# Side-chain substitutions in a minibinder against a DUF386 family protein

The site on this DUF386 family protein from Eubacteriales poses a mixed chemical problem. Its strands and loops place aromatic and aliphatic side chains among acidic and basic ones, so a binder must cover nonpolar surface without stranding polar groups. All structures and binding effects here are computed, not measured, and may be mistaken.

Target sequence: MIYSKMKYIETYRGIHPNLDKAIDFLLETDLKTLSLGRNEVDGDKVFINRFNYQTIPIEEGAFEAHEKYLDIHLLISGKERIAISDMSCMTIKSKDTIKDGIDCEGPIDQLIFMEPGDVLIAFPHDAHMVKLESSGICEVEKVVVKVLWK

Starting 68-residue binder: GKEEEERREREKEEFTKYLEQLLKEGQITEEEKKELLKGMEADSIDFETKDGDRLYFRGDRIFVDPRQ

Here is the predicted structure of the unmutated complex.
Amino acid sequence: MIYSKMKYIETYRGIHPNLDKAIDFLLETDLKTLSLGRNEVDGDKVFINRFNYQTIPIEEGAFEAHEKYLDIHLLISGKERIAISDMSCMTIKSKDTIKDGIDCEGPIDQLIFMEPGDVLIAFPHDAHMVKLESSGICEVEKVVVKVLWK
Amino acid sequence: GKEEEERREREKEEFTKYLEQLLKEGQITEEEKKELLKGMEADSIDFETKDGDRLYFRGDRIFVDPRQ
């Protein structure tokens, strides 16, 4: 995984063409102008989901991962924690190859605080547990960029 | 207040467009869309799409809580 700041996102160009497209779009776009739900940048290669939720207690969290897409996690407003663990330490519970989703369970290796301006890139080897409260339940406006990696 | 009413109207318009997107993607049916629109006007939604996205009210706010 990569934890960084939006102001440094250009540092991560040159890794993959679809990631470059995502970075370029993020640099040119005010996230508050995105529509709720799916926003296309380059068809299924790069798209952005915008949504909102209330955070949950850590004991209610569930790990997930993806095989084909990497995620770029960004907050428009609010704060949350995201747990990260290496997939090699996880027990896979189910897979949905159509939706590119893996449900898994395992220990928490890292617990990352997220607020507007932070960036978290989760690769296919990064199991992630999102929506976790930081200092009590709050509303989060979230953006996840889906980047076709494989 | 007036600002709160304007926020709620924008939120409802945005949610309505989102339901059209879900319908086009096959995540909800026309009947489910009709029920969700009625629920929106009554501030009473608790629904799960075919992809597992949860749509719900908490207070007077609409939440879209997808798998990530």
């Amino acid at each position: 995984m990569i934890y960084s700041k939006m102001k440094y996102i250009e540092t991560y160009r040159g890794i993959h063409p679809n990631l470059d497209k995502a970075i370029d779009f993020l640099l040119e776009t005010d996230l508050k102008t995105l529509s709720l739900g799916r926003n296309e940048v380059d068809g299924d290669k790069v798209f952005i989901n915008r949504f909102n939720y209330q955070t949950i207690p850590i004991e209610e969290g569930a790990f997930e991962a993806h095989e084909k897409y990497l995620d770029i996690h960004l907050l428009i407003s609010g704060k949350e924690r995201i747990a990260i663990s290496d997939m090699s330490c996880m027990t896979i519970k189910s897979k949905d190859t159509i939706k590119d989703g893996i449900d898994c369970e395992g220990p928490i290796d890292q617990l990352i605080f997220m607020e507007p301006g932070d960036v978290l890139i989760a690769f296919p080897h990064d199991a992630h547990m999102v929506k976790l409260e930081s200092s009590g339940i709050c509303e989060v406006e979230k953006v996840v960029v889906k980047v076709l990696w494989k | 207040g007036k600002e709160e009413e304007e926020r709620r109207e924008r939120e409802k318009e945005e949610f309505t467009k989102y339901l059209e997107q879900l319908l086009k993607e096959g995540q909800i049916t026309e009947e489910e869309k009709k029920e969700l629109l009625k629920g929106m006007e009554a501030d009473s939604i608790d629904f799960e799409t075919k992809d597992g996205d949860r749509l719900y009210f908490r207070g007077d706010r609409i939440f879209v809580d997808p798998r990530q």

The binder sets its first helix against target Leu36 to Arg38, pairs its third strand with target Asn52, and extends its tail toward target Phe51 and Tyr53. Each mutant is built from and compared with the reference, the best design so far.

## Y18I and R67M

The Y18I/R67M mutant is predicted to perform far worse than the reference. Binder Tyr18 originally rests on target Leu36 and Gly37, while binder Arg67 forms salt bridges with target Glu64 and Asp103. The mutant gives up both ring and charge and cannot be placed reliably.

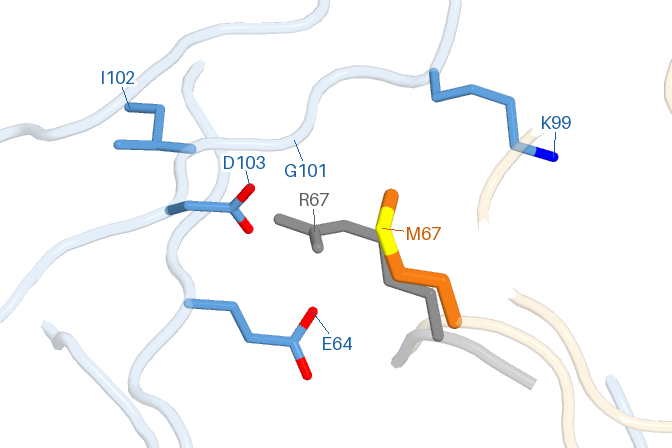
R67M near target Glu64 and Asp103, with the old side chain gray, the new one orange and target residues blue. The close-ups each come from a single predicted structure, whose polar contacts are dashed; only those that persist from model to model count as bonds in the text.

## Y56R and R67W

With Y56R and R67W, the target is expected to find the binder a looser partner. Binder Tyr56 hydrogen-bonds to the target Gln54 backbone in the reference. The new binding geometry is uncertain, but removing the binder's Arg67 charge is again a plausible cost.

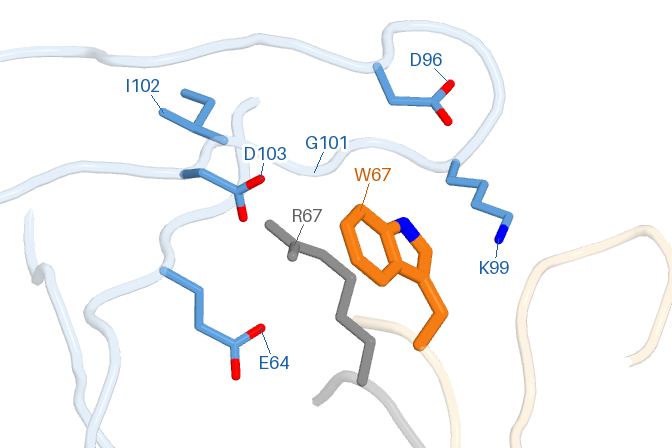
R67W near target Glu64, Lys99 and Asp103.

## E14L and E25D

E14L and E25D yield a binder modelled as roughly equivalent to the reference. Binder Leu14 keeps the packing on target Leu36 but loses the salt bridge to target Arg50, which therefore seems dispensable. Binder residue 25 loses only a glancing contact with target Arg38.

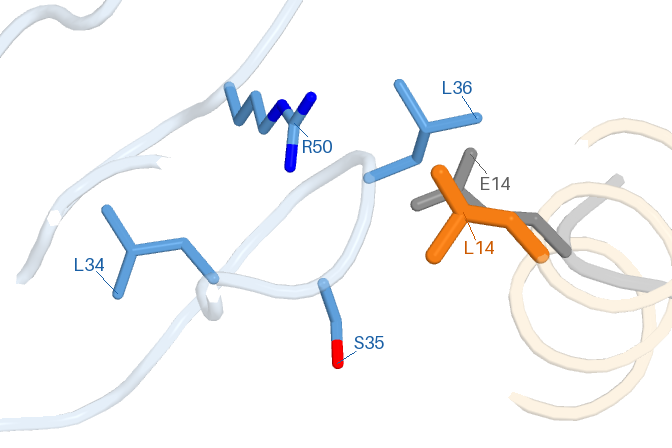
E14L beside target Leu36 and Arg50.

## P66M and Q68K

The P66M/Q68K mutant is predicted to bind more tightly and becomes the reference. Binder Met66 keeps proline's contact with target Phe51, adds target Asn49, and makes a backbone hydrogen bond to target Lys131. Binder Lys68 abandons glutamine's extensive hydrogen bonding, so the longer, flexible methionine is the likelier source of the gain.

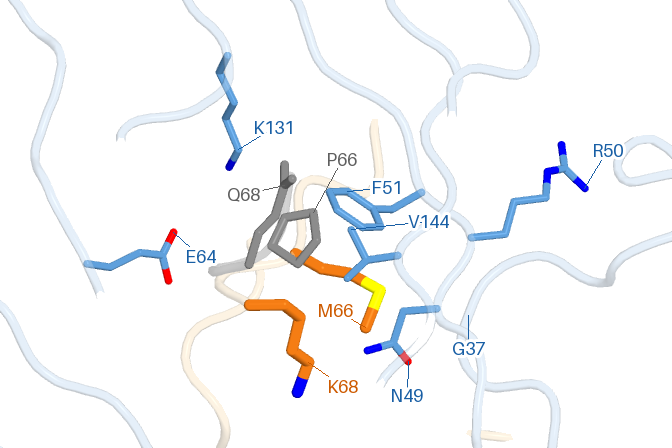
P66M and Q68K near target Asn49, Phe51, Glu64 and Lys131.

## F63I and M66Y

F63I and M66Y make predicted binding much weaker. Binder Phe63 spans target Asn52, Tyr53, Gln54 and Glu139, whereas isoleucine reaches only Asn52. Binder Tyr66 also loses target Asn49. The reduced packing probably outweighs a new salt bridge from binder Arg61 to target Glu141.

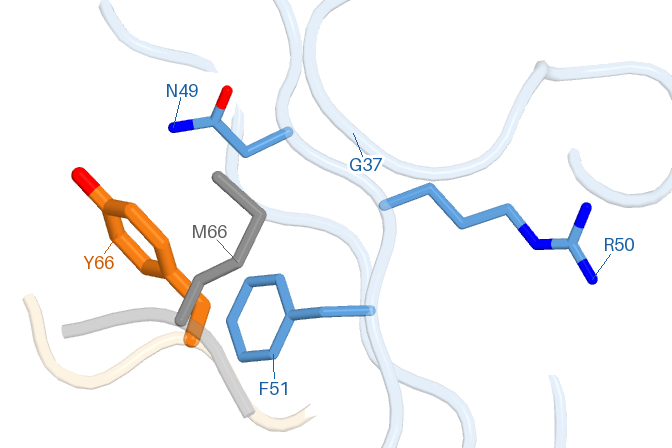
M66Y beside target Asn49 and Phe51.

## Y18D and I62Y

In the Y18D/I62Y mutant, the computed interaction is greatly weakened. No dependable complex emerges. Aspartate is a poor chemical match for target Leu36, and tyrosine adds bulk to the binder strand that bonds to target Asn52. Either could be responsible.

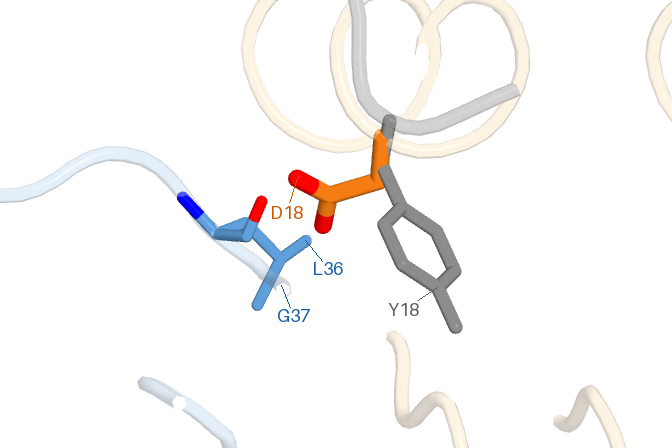
Y18D near target Leu36 and Gly37, with the mutant laid onto the earlier design's pose.

## R58I and R61K

The R58I/R61K mutant is predicted to perform about on par with the reference. Binder Ile58 still touches target Gln54, though without arginine's hydrogen bond. Binder Lys61 preserves the positive charge and the salt bridge to target Glu139.

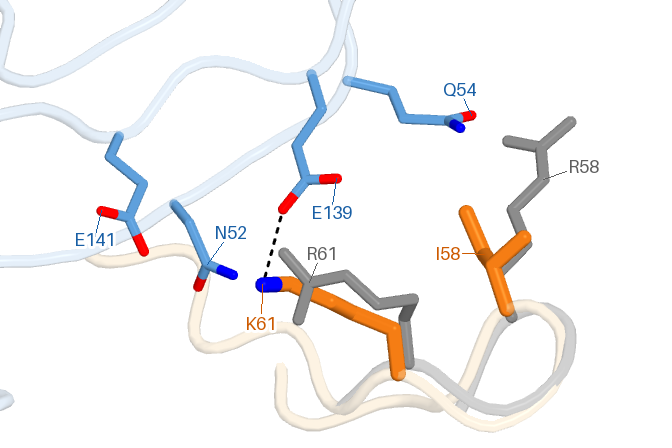
R58I and R61K near target Gln54 and Glu139.

## R58E and K68Q

With R58E and K68Q, the target is expected to find the binder a tighter partner, and both are carried forward. Binder Glu58 merely rests against target Gln54. Where lysine made only marginal contacts, the restored binder Gln68 settles among target Phe51, Val130 and Val144. It hydrogen-bonds to target Tyr53, His73 and Lys142, and through its backbone to target His66 and Lys146. An amide both donates and accepts hydrogen bonds, which likely suits this pocket.

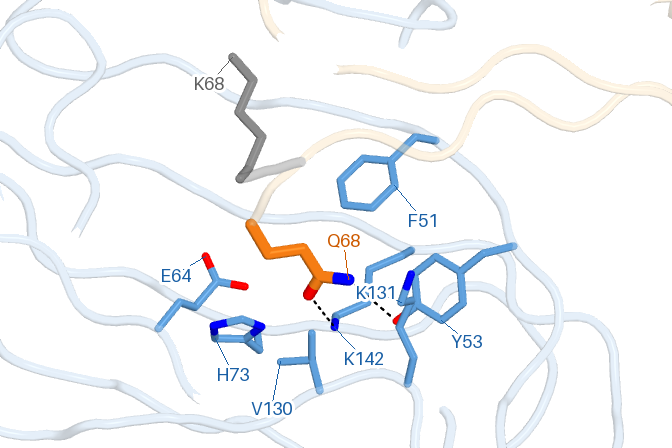
K68Q among target Phe51, Tyr53, His73, Val130 and Lys142.

## F15M and Q68R

F15M and Q68R yield a far looser binder in the prediction. Binder Arg68 loses the pocket and only brushes target Glu64 and His66. Binder residue 15 grazes target Leu36 before and after. Lysine was tolerated outside the pocket earlier, so F15M may share the cost.

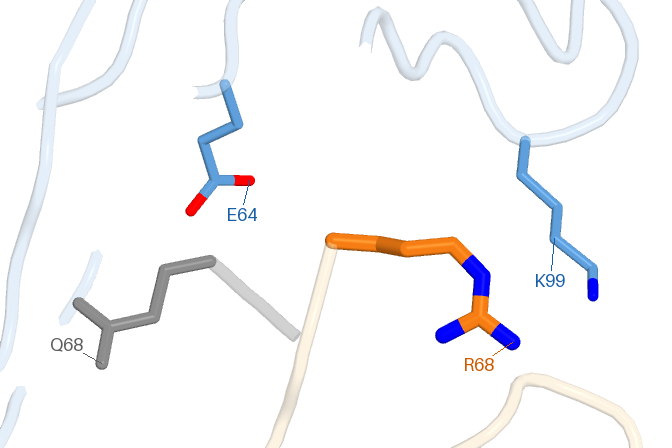
Q68R near target Glu64 and Lys99, with the old binder laid onto the new pose.

## F15Q and I62V

The F15Q/I62V mutant is expected to bind far less tightly. Binder Val62 loses the backbone hydrogen bond to target Asn52, while residue 15 stays marginal to the interface. Both substitutions remove hydrophobic bulk, perhaps loosening the binder's own core.

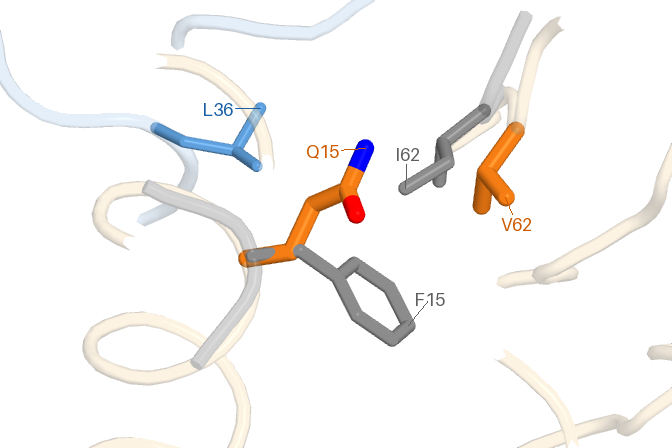
F15Q and I62V with target Leu36.

## E58D and R61G

E58D and R61G leave predicted binding essentially unchanged. Binder Asp58 hydrogen-bonds to target Gln54, and binder Gly61 forfeits the salt bridge to target Glu139. That bridge appears nonessential, unless the new bond compensates.

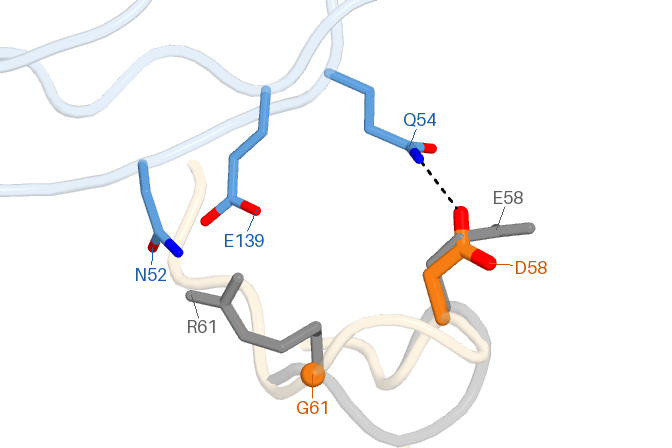
E58D and R61G near target Gln54 and Glu139.

## K34A and G39A

In the K34A/G39A mutant, the modelled interaction is strengthened, making this the reference. Neither binder position has a lasting target contact before or after, so contacts do not explain the gain. Both lie in the second helix, which alanine may stabilize, particularly in place of glycine.

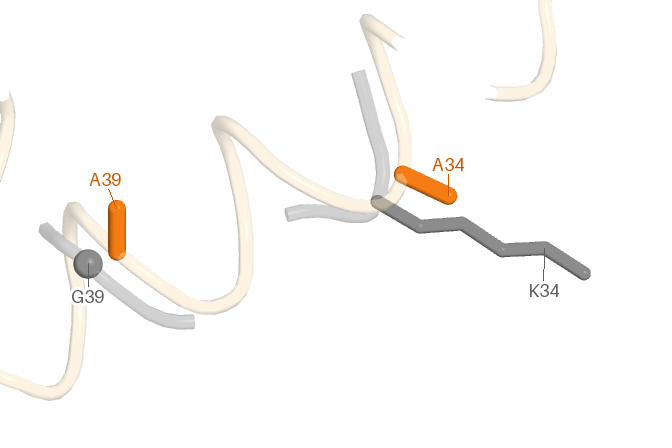
K34A and G39A, with no target residue close enough to be drawn.

## Q21Y and R61K

The Q21Y/R61K mutant is predicted to perform worse than the reference. Binder Tyr21 still lies against target Arg38 but loses glutamine's hydrogen bond to its backbone. Binder Lys61 keeps its salt bridge and was tolerated earlier, which points to Q21Y.

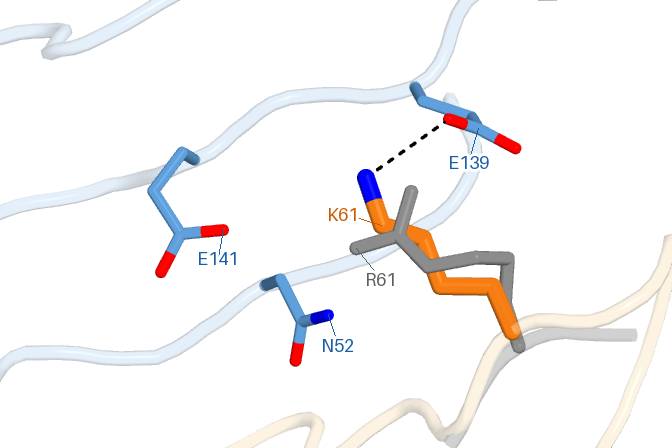
R61K near target Asn52, Glu139 and Glu141.

## F15K and F63H

With F15K and F63H, the target is expected to find the binder a much looser partner. Binder His63 keeps phenylalanine's contacts and adds a hydrogen bond to target Glu139, and binder Lys15 packs on target Leu36. Small losses at binder Gln21 and Lys50 hardly explain the drop. Added polarity at two formerly hydrophobic positions may be the cause.

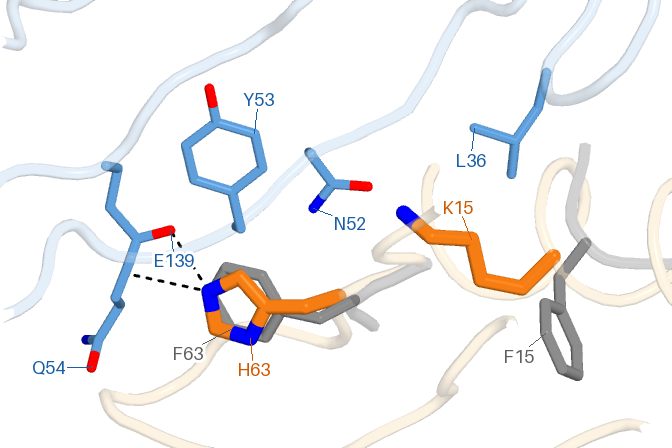
F15K and F63H near target Leu36, Tyr53 and Glu139.

## I62L and V64I

I62L and V64I yield a far looser binder in the model. Both binder positions keep their backbone bonds to target Asn52, and residue 64 still meets target Leu36. The contacts offer no explanation, though altered side-chain shape may strain the packing.

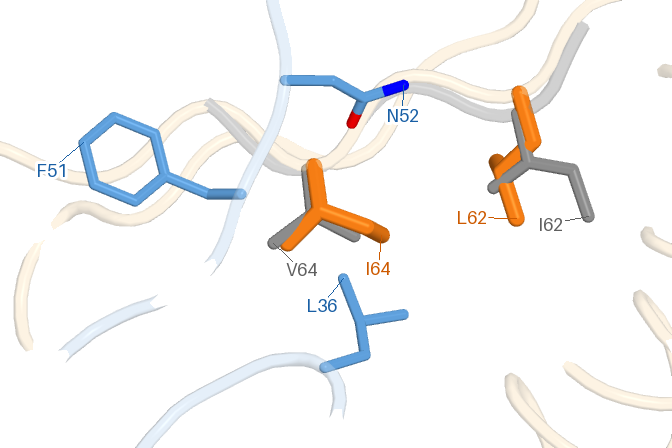
I62L and V64I near target Leu36, Phe51 and Asn52.

## V64I and M66L

The V64I/M66L mutant is predicted to bind less tightly. Binder Ile64 keeps valine's contacts, but the shorter, branched binder Leu66 misses target Gly37 while retaining Asn49 and Phe51. Binder Lys50 also loses its backbone bond to target Lys99. Neither substitution can be singled out.

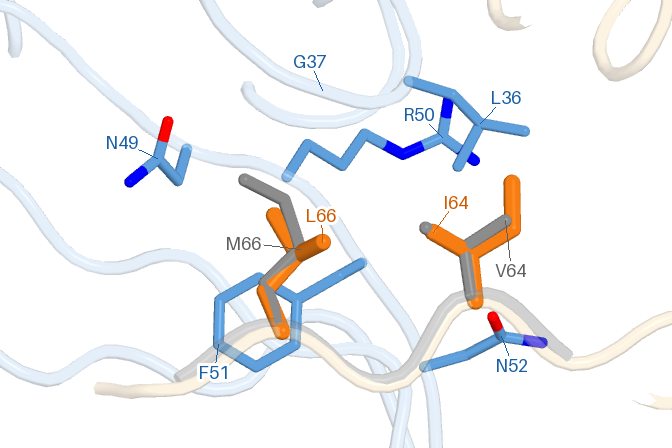
V64I and M66L near target Leu36, Gly37, Asn49 and Phe51.

## D51S and V64L

D51S and V64L make computed binding much weaker. Binder Ser51 keeps a backbone bond to target Lys99 but loses its packing there and the complementary charge. Binder Leu64 adds contact with target Phe51, while binder Gln21 stops packing on target Arg38, suggesting that extra bulk shifts the helix.

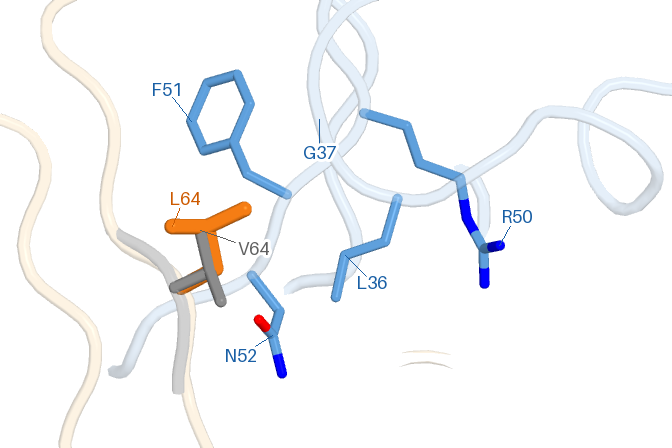
V64L near target Leu36, Phe51 and Asn52.

## What the target favors

The best design carries K34A, G39A, R58E and P66M, with Gln68 restored. It is predicted to bind far better than the starting design, through a confidently modelled interface.

Final sequence: GKEEEERREREKEEFTKYLEQLLKEGQITEEEKAELLKAMEADSIDFETKDGDRLYFEGDRIFVDMRQ

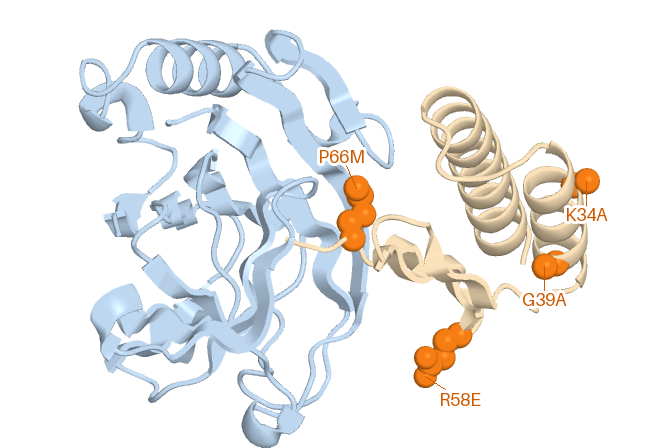
The final complex, with the target pale blue, the binder pale orange and side chains that differ from the start as orange spheres.

The predictions favor a binder strand paired with target Asn52, carrying isoleucine at 62, a nonpolar ring at 63 and compact valine at 64. In the tail, they favor flexible methionine at 66 against target Phe51, arginine at 67 for target Asp103, and glutamine at 68 in the pocket lined by target Tyr53, His73 and Lys142. Binder Tyr18 and Gln21 supply packing and a hydrogen bond along target Leu36 to Arg38, and binder Asp51 faces target Lys99. Alanines in the second helix appear helpful, while binder positions 14, 25, 58 and 61 tolerate change.

The predictions disfavor enlarging binder Val64 or replacing binder Phe15, Tyr18, Ile62, Phe63 or Arg67, even where target contacts survive. Because every mutant carries two substitutions, these preferences for individual positions remain inferences.